Nanobody recognition of an LLM class flavin-dependent oxidoreductase

The target is an LLM class flavin-dependent oxidoreductase from Myxococcia.

Target sequence: MVESIQAASRWADGLCGFSFGPSAAEMDLQFEAARRAWDERGRPTPWLGTGFWYAIGPNAREQLDAYLDRYLNFMAPVARENVKQICVATSPRALKDAVQQAKDSGADDVLLVPTTADPDDVHRVTDILG

Starting nanobody sequence: QVQLVESGGGLVQAGGSLRLSCTASGRILSSGIWAWFRQAPGKEREFLATVIGFYDFTYYMDSVKGRFTISRDKGKNTVYLQMDSLKPEDTAVYYCTAKEGPFDDPLYWGQGTQVTVSS

A model of the two together, with the target as the first chain:
């Protein structure tokens, strides 16, 4: 795994990022920085990946929030509440929109990071995205 | 394995300023999570501020909001804490922390740097 975009441009074929929203603005900035770094080295256009946290199902918002409480437990509760506000992939529509935003920003692959161990949510993702 | 090294601590008079730096020796993704904590003698470790993701989302606890600024240099794998209008109550060991990315990554801790604010 690479430490920075500039370091990766010296030896990797591409970059796999992560978007906390997800956010089109965040993905656009990441991918443009990667394209610029590879171009400055005279290398071909990089392979671009991204990923984001998601939850689907009848308790999606609660389940994503519970995951963030565990993952970010080092933060004060009020700080975790702020992070929860930016993590929005909590419905089939939000998930489809997020994947499309990643593709529109130029992602070659999208890693969907589940926030539950329920295998039914994985199957639902497959149905939602085709 | 990531190692975090803080610097910039020291003795300063009340009302003064300091800038702390923290550099990672290993991988922290540009989308990683950085935070600052402090621990005063006899008190529990206190979360102060965080900077998250490539878009640099920031959050500050009320005790430091408006006086401290967290920022980072993604090219140098470094996070900063600019501390202005320092008070004797800010005297503590300051710790940098980071998570590499969004998965089951450990929270890495620096060794800490002492900040002493004299009245």
């Amino acid at each position: 795994m690479v430490e920075s975009i500039q370091a990766a441009s010296r030896w990797a074929d591409g970059l796999c990022g992560f978007s906390f929203g997800p956010s089109a603005a965040e993905m656009d900035l990441q991918f443009e920085a990667a394209r610029r770094a590879w171009d400055e080295r005279g290398r071909p256009t990089p392979w671009l990946g991204t990923g984001f946290w998601y939850a689907i199902g009848p308790n999606a918002r609660e389940q994503l929030d519970a995951y963030l409480d565990r993952y970010l437990n080092f933060m004060a509760p009020v700080a975790r509440e702020n992070v929860k506000q930016i993590c929005v992939a909590t419905s089939p529509r939000a998930l489809k929109d997020a994947v499309q935003q990643a593709k529109d920003s130029g992602a070659d692959d999208v890693l969907l990071v589940p926030t539950t161990a329920d295998p039914d949510d994985v199957h639902r993702v497959t149905d939602i995205l085709g | 394995q990531v190692q975090l090294v803080e610097s910039g601590g020291g003795l300063v008079q009340a009302g003064g300023s300091l800038r702390l730096s923290c550099t990672a020796s290993g991988r922290i993704l540009s989308s990683g999570i950085w935070a600052w904590f402090r621990q005063a003698p006899g008190k529990e470790r206190e979360f102060l501020a965080t900077v998250i993701g490539f878009y640099d989302f920031t959050y500050y606890m009320d005790s430091v909001k408006g006086r401290f600024t967290i920022s980072r240099d993604k090219g140098k794998n470094t996070v900063y804490l600019q501390m202005d209008s320092l008070k004797p109550e800010d005297t503590a060991v300051y710790y940098c922390t980071a998570k590499e990315g969004p998965f089951d990554d450990p929270l890495y801790w620096g060794q800490g740097t002492q900040v002493t604010v004299s009245s």

All structures and binding outcomes described here are computed predictions, not measurements.

1. The predicted affinity class for K99W is compromised, and the starting design remains the running best. In the binder's CDR3 loop, Lys99 lies against target Tyr71 and Phe74. Tryptophan keeps Tyr71 and reaches target Phe20, Trp53 and Leu72, but it gives up Phe74 and the binder shifts, rearranging contacts in the other loops. The rigid indole may be unable to fit where the slender lysine does without displacing its neighbors.

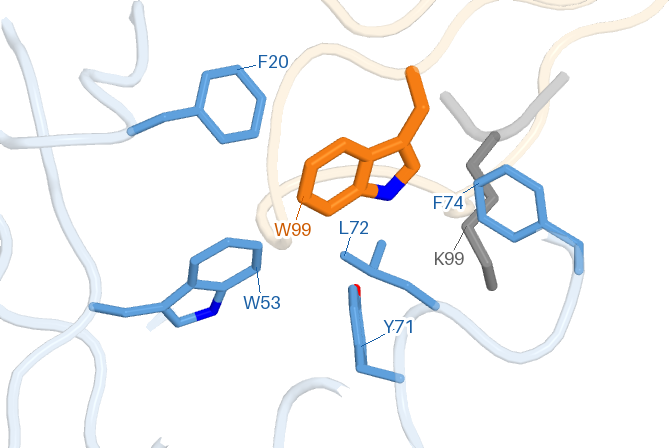
K99W near target Phe20, Trp53, Tyr71, Leu72 and Phe74, with the old side chain in gray, the new one in orange and target residues in blue. Throughout, dashed lines are the polar contacts of just the one model drawn; some don't hold up in repeat predictions, and the text doesn't count them.

2. The binder with R27L/I52W/F54Q should bind the target less avidly than the running best. In CDR2, binder Phe54 rests on target Ile5 and the helical residues Glu26, Leu29 and Gln30, with a backbone hydrogen bond to Glu26. Glutamine retains only the Gln30 contact. Binder Trp52 keeps target Phe20 and trades Met75 for Val83 and Ile86, while Leu27 in CDR1 only grazes target Met1, against which the arginine lay. Losing the phenyl ring is a plausible cost, though the mutations cannot be separated.

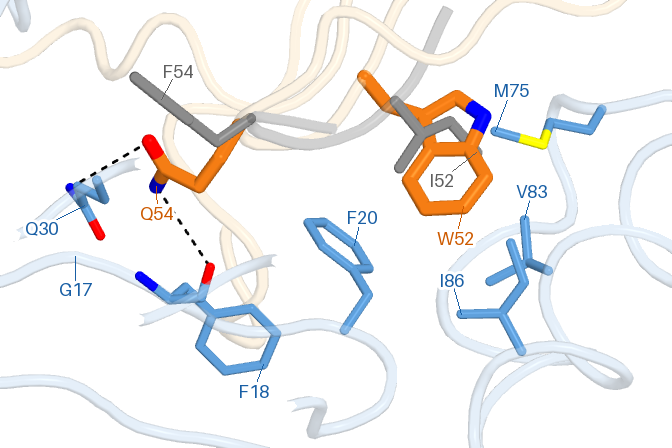
F54Q and I52W, with target residues including Phe20, Gln30, Met75, Val83 and Ile86.

3. Against the running best, F57L likely loses on binding. Phe57 in CDR2 lies along a target helix at Asn82 and Ile86, whereas leucine scarcely reaches Ile86. The binder's framework also loses contacts with that helix, between Phe47 and target Ala79 and between Met61 and target Val78. Both side chains are hydrophobic, so the ring's length and flat face appear to be what matters.

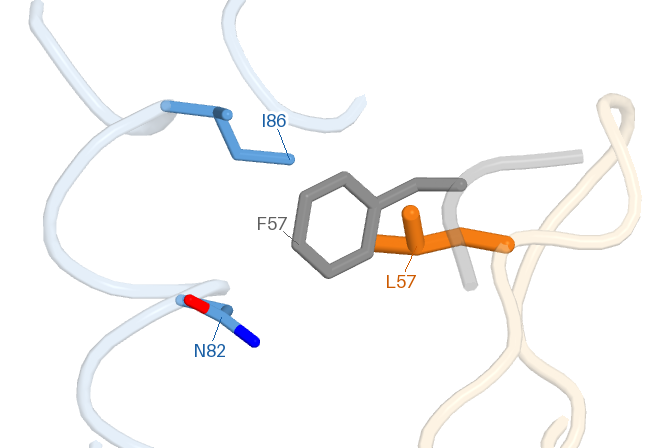
F57L beside target Asn82 and Ile86.

4. The computed binding verdict for S31H/P102Y/L107V is greatly worsened. In the running best, binder Ser31 and Pro102 touch target Phe18, and binder Leu107 touches target Phe74. The proline also sits against target Trp53, and its backbone hydrogen-bonds to Trp53 and Tyr67. The variant cannot be placed reliably, so its contacts are unknown. Replacing a compact, constrained proline with tyrosine could disturb CDR3, but either of the other mutations may contribute.

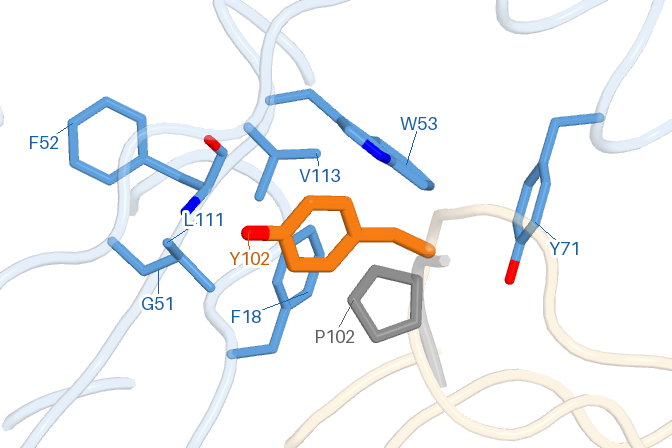
P102Y laid onto the earlier design's pose, among target residues including Phe18, Trp53, Tyr71 and Val113.

5. Following F54Q/K99M, predicted affinity for the target decreases sharply from that of the running best. The mutations alter two separate patches: binder Phe54 on the helix around target Leu29, and binder Lys99 beside target Tyr71 and Phe74. No dependable bound arrangement emerges. Methionine roughly preserves lysine's shape without its charge, and glutamine replaces a ring with a polar amide. Weakening both patches at once may explain the size of the loss.

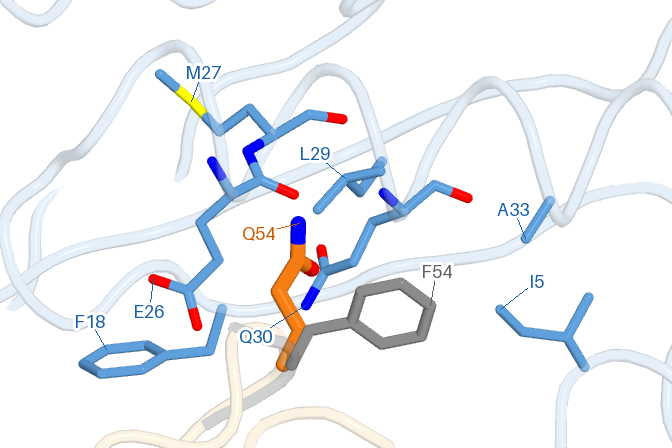
F54Q superposed on the earlier design's pose, near target residues including Ile5, Glu26, Leu29 and Gln30.

6. The model output for F54P is impaired binding to the target. Binder Pro54 keeps no lasting contact where phenylalanine met target Ile5, Glu26, Leu29 and Gln30, and the nanobody adopts a different pose. This single mutation shows that the position matters in the prediction. Proline removes the aromatic ring, lacks a backbone amide hydrogen and restricts the loop, and any of these could be responsible.

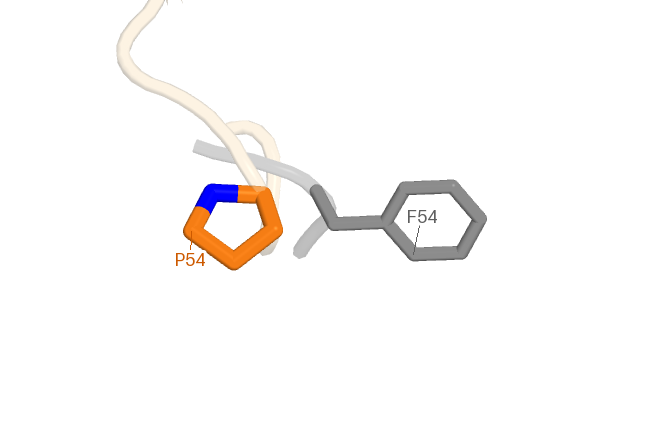
F54P with the old binder laid onto the new pose and no target residue close enough to draw.

7. For F54L/F103L/L107V, the expected affinity class is compromised. Each mutation shrinks a hydrophobic side chain that touches the target: binder Phe54 at the Leu29 helix, binder Phe103 at target Leu111 and Val113, and binder Leu107 at target Phe74. The variant's placement is too uncertain to show which contacts survive. The smaller residues may fill these sites less well, although no one mutation can be blamed.

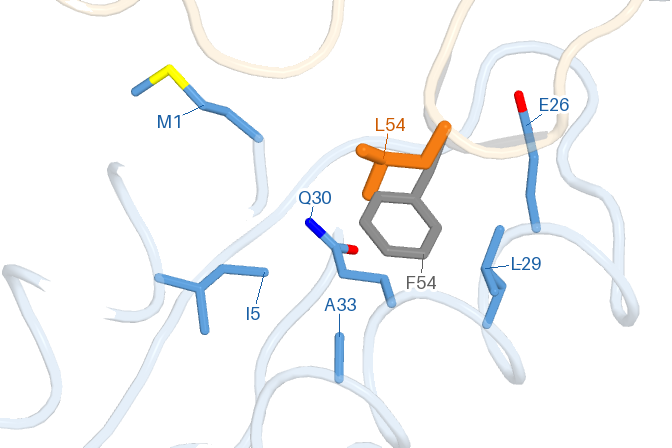
F54L with target Met1, Ile5, Glu26, Leu29, Gln30 and Ala33.

8. With I33Y/F54L, the binder is expected to bind far less avidly than the running best. Ile33 in CDR1 normally meets Phe20 in a target loop, and tyrosine brings a longer ring and a hydroxyl to that nonpolar contact. Crowding there might compound the loss of the binder's Phe54 ring, but the prediction offers no trustworthy pose in which to check this.

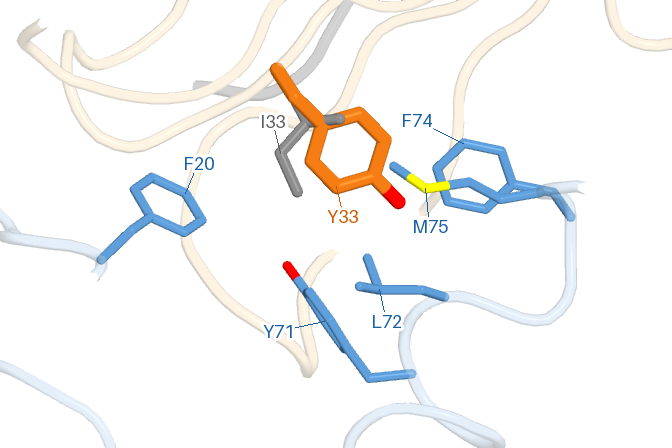
I33Y laid onto the earlier design's pose, with target Phe20, Tyr71, Leu72, Phe74 and Met75.

9. Against the running best, A35K/F57L is predicted to lose heavily on binding. Binder Ala35 only brushes target Phe74, while binder Phe57 covers target Asn82 and Ile86. The variant has no well-defined position on the target. Because F57L alone costs less in trial 3, the lysine seems to add harm, perhaps by forcing a long, charged side chain into a small hydrophobic space.

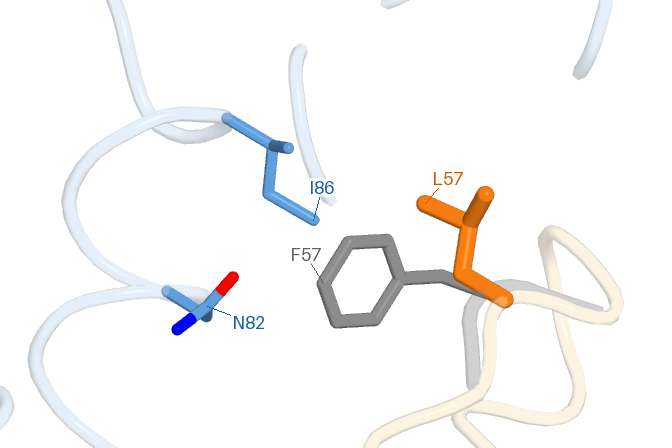
F57L superposed on the earlier design's pose, beside target Asn82 and Ile86.

10. The modelled binding verdict for Y59L/K99L is worsened. Tyr59 in CDR2 spans target Val78, Ala79 and Asn82, and leucine lets go of Val78. Binder Leu99 keeps target Tyr71 but loses Phe74, and binder Phe57 parts from target Asn82. New contacts form elsewhere, including a hydrogen bond from binder Tyr55 to the backbone of target Glu26 and packing of binder Thr97 against target Phe74, but they apparently do not make up for the losses.

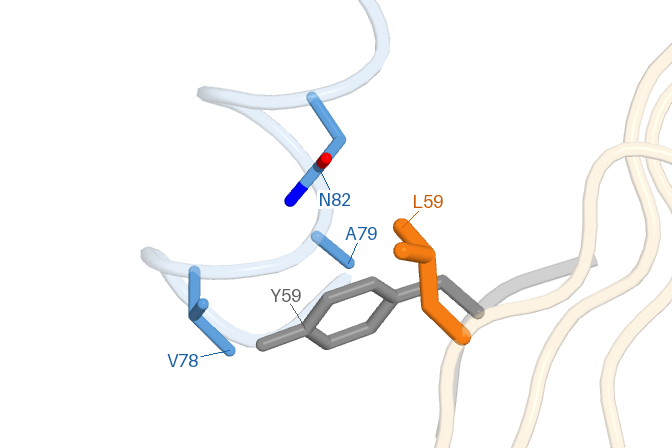
Y59L against target Val78, Ala79 and Asn82.

11. With the running best as reference, computed affinity decreases following D56G/K99G/E100R. Binder Asp56 has no stable contact to lose and Glu100 merely skims target Met1, but glycine at binder position 99 removes the side chain that meets target Tyr71 and Phe74. None of the new residues engages the target steadily. The pose shifts, separating binder Ile33 from target Phe20 and breaking the hydrogen bond between binder Phe54 and target Glu26. Loss of Lys99 is the likeliest cause, although it is not isolated here.

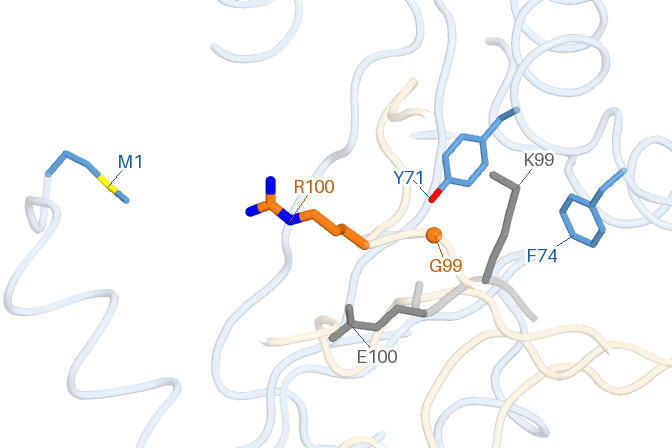
K99G and E100R with target Met1, Tyr71 and Phe74.

12. For S30K, the model predicts impaired binding to the target. Neither serine nor lysine at this CDR1 position makes a persistent contact, yet the binder shifts. The contacts do not explain the result.

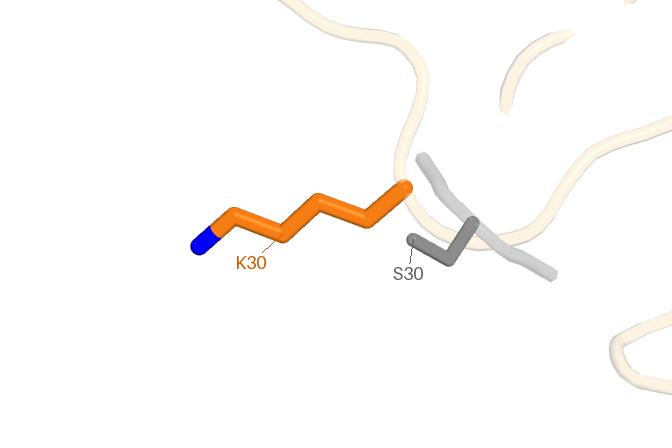
S30K with the old binder laid onto the new pose and no target residue near enough to show.

13. The predicted affinity class for G53V/F54I is compromised. Binder Gly53 lightly touches target Phe20 and Glu26, whereas valine holds neither, and binder Ile54 keeps only Glu26 from the patch that phenylalanine covers. As the pose shifts, binder Tyr55 leaves target Ala25 and Leu29 and picks up Ile86. Adjacent beta-branched residues may distort a turn that relies on glycine's flexibility, on top of the loss of the ring.

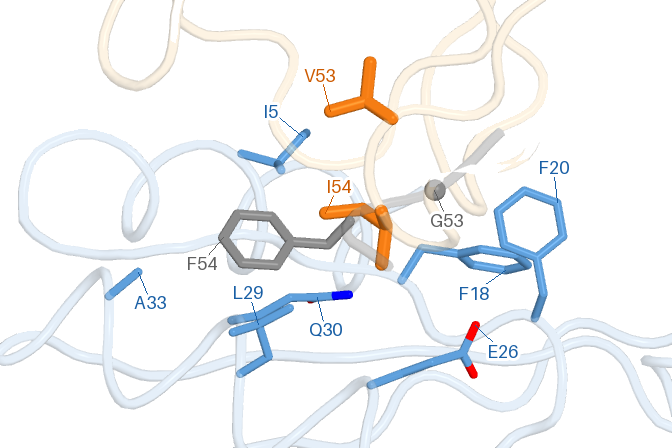
F54I and G53V, with target residues including Phe20, Glu26, Leu29 and Gln30.

14. The binder with I52L should bind the target more avidly than the running best, and the mutation is carried forward. Ile52 in CDR2 touches target Phe20 and Met75, while leucine keeps only Phe20, so added contact does not account for the gain. Moving the side chain's branch away from the backbone may allow an easier fit at the same volume. The much larger tryptophan of trial 2 belongs to a losing combination, which is compatible with this reading but does not establish it.

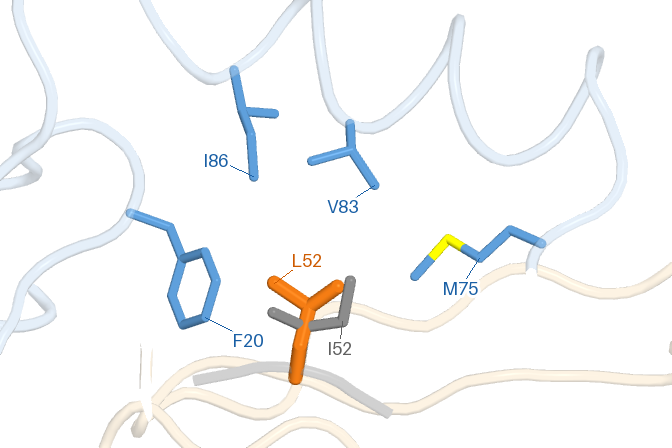
I52L with target Phe20, Met75, Val83 and Ile86.

15. Against the running best, E100R/G101V likely wins on binding, and both mutations join I52L. Binder Gly101 offers only a backbone hydrogen bond to target Tyr71. In the variant, the backbone of binder Arg100 bonds to Tyr71, and Val101 nestles among target Phe18, Phe20 and Trp53. Binder Pro102 gains target Val113 as binder Phe103 releases target Leu111. Filling an aromatic hollow with a compact nonpolar side chain is an attractive explanation, especially as E100R also appears in the loss of trial 11, but neither mutation is tested alone.

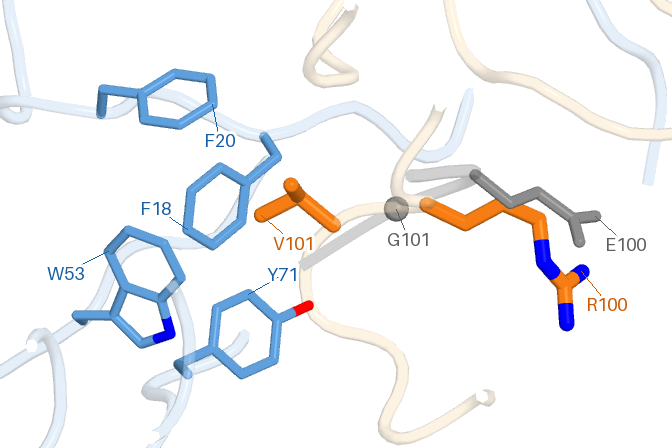
G101V and E100R with target Phe18, Phe20, Trp53 and Tyr71.

16. The computed binding verdict for I28N/Y55G/D56A is improved, and this variant becomes the running best. Binder position 28 stays peripheral, exchanging faint contact with target Glu3 and Ser4 for faint contact with Leu15. In CDR2, Gly55 gives up the tyrosine's contact with target Glu26, and Ala56 takes it over. Binder Phe54 loses both its packing and its hydrogen bond with Glu26, but binder Leu52 and Phe57 gain target Val83, and binder Ser31 gains target Gly17. Glycine may let the loop settle, and removing the aspartate may ease repulsion from Glu26, though the credit belongs to the set.

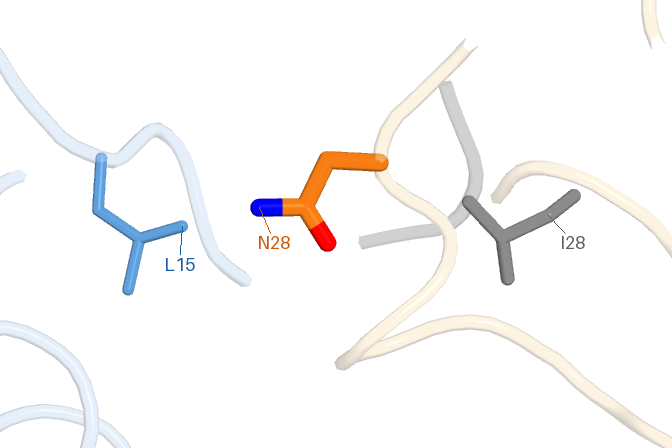
I28N near target Leu15, with the old binder laid onto the new pose.

17. Following T50V/Y59S, predicted affinity is maintained at about the level of the running best, and the mutations are not carried forward. Binder Val50 meets target Met75 just as the similarly shaped threonine does. Binder Ser59 loses the tyrosine's contact with target Val78, keeps Ala79 and hydrogen-bonds to Asn82, while binder Ile33 gains target Met75. These additions may offset the lost ring. The leucine at position 59 in trial 10 has no side-chain group able to form such a bond.

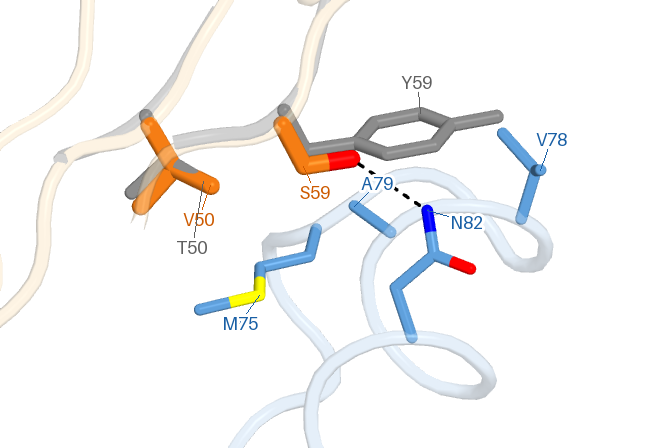
Y59S and T50V with target Met75, Val78, Ala79 and Asn82.

The best design overall is that of trial 16, which carries I28N/I52L/Y55G/D56A/E100R/G101V. It is predicted to bind far better than the starting nanobody, and its interface is modelled with confidence.

Final sequence: QVQLVESGGGLVQAGGSLRLSCTASGRNLSSGIWAWFRQAPGKEREFLATVLGFGAFTYYMDSVKGRFTISRDKGKNTVYLQMDSLKPEDTAVYYCTAKRVPFDDPLYWGQGTQVTVSS

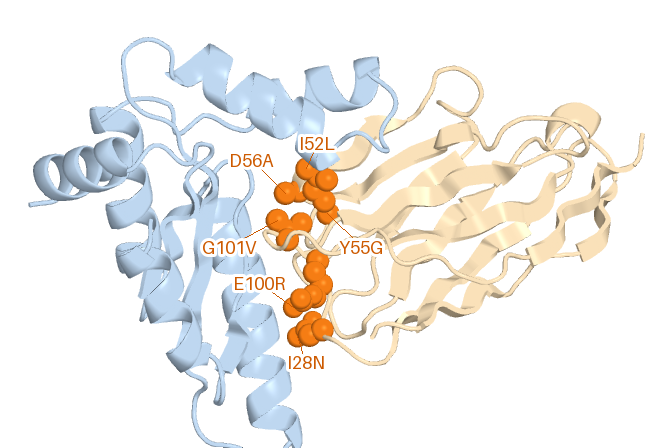
The whole final complex, with the target in pale blue, the binder in pale orange and the side chains that differ from the start as orange spheres.

The predictions favor a binder that covers this target's aromatic residues with compact, nonpolar side chains. Binder Val101 and Pro102 together meet target Phe18, Phe20, Trp53 and Val113, while binder Ile33 and Leu52 also close around Phe20. The CDR3 backbone hydrogen-bonds to target Tyr71 at binder positions 100, 102 and 103. Binder Lys99 lies across target Tyr71 and Phe74, and binder Ile33, Phe37 and Leu107 help to surround Phe74.

On the target's helices, the predictions favor phenylalanine at binder position 54, against target Leu29 and Gln30, and at binder position 57, against target Asn82, Val83 and Ile86. Small, uncharged residues between them, at positions 55 and 56, are favored as part of a combination. Binder Phe47, Thr50, Tyr59 and Met61 extend the interface from target Met75 to Asn82, and position 59 accepts a hydrogen-bonding serine, at least alongside Val50.

The predictions disfavor shortening binder Phe57 to leucine, placing lysine at binder position 30 or, apparently, 35, and every tested variant that replaces Phe54 or Lys99. Tyrosine at binder position 33 or 102 is also suspect, though each appears only with other mutations. On this surface, modelled binding seems to depend more on a side chain's shape than on added bulk or hydrophobicity.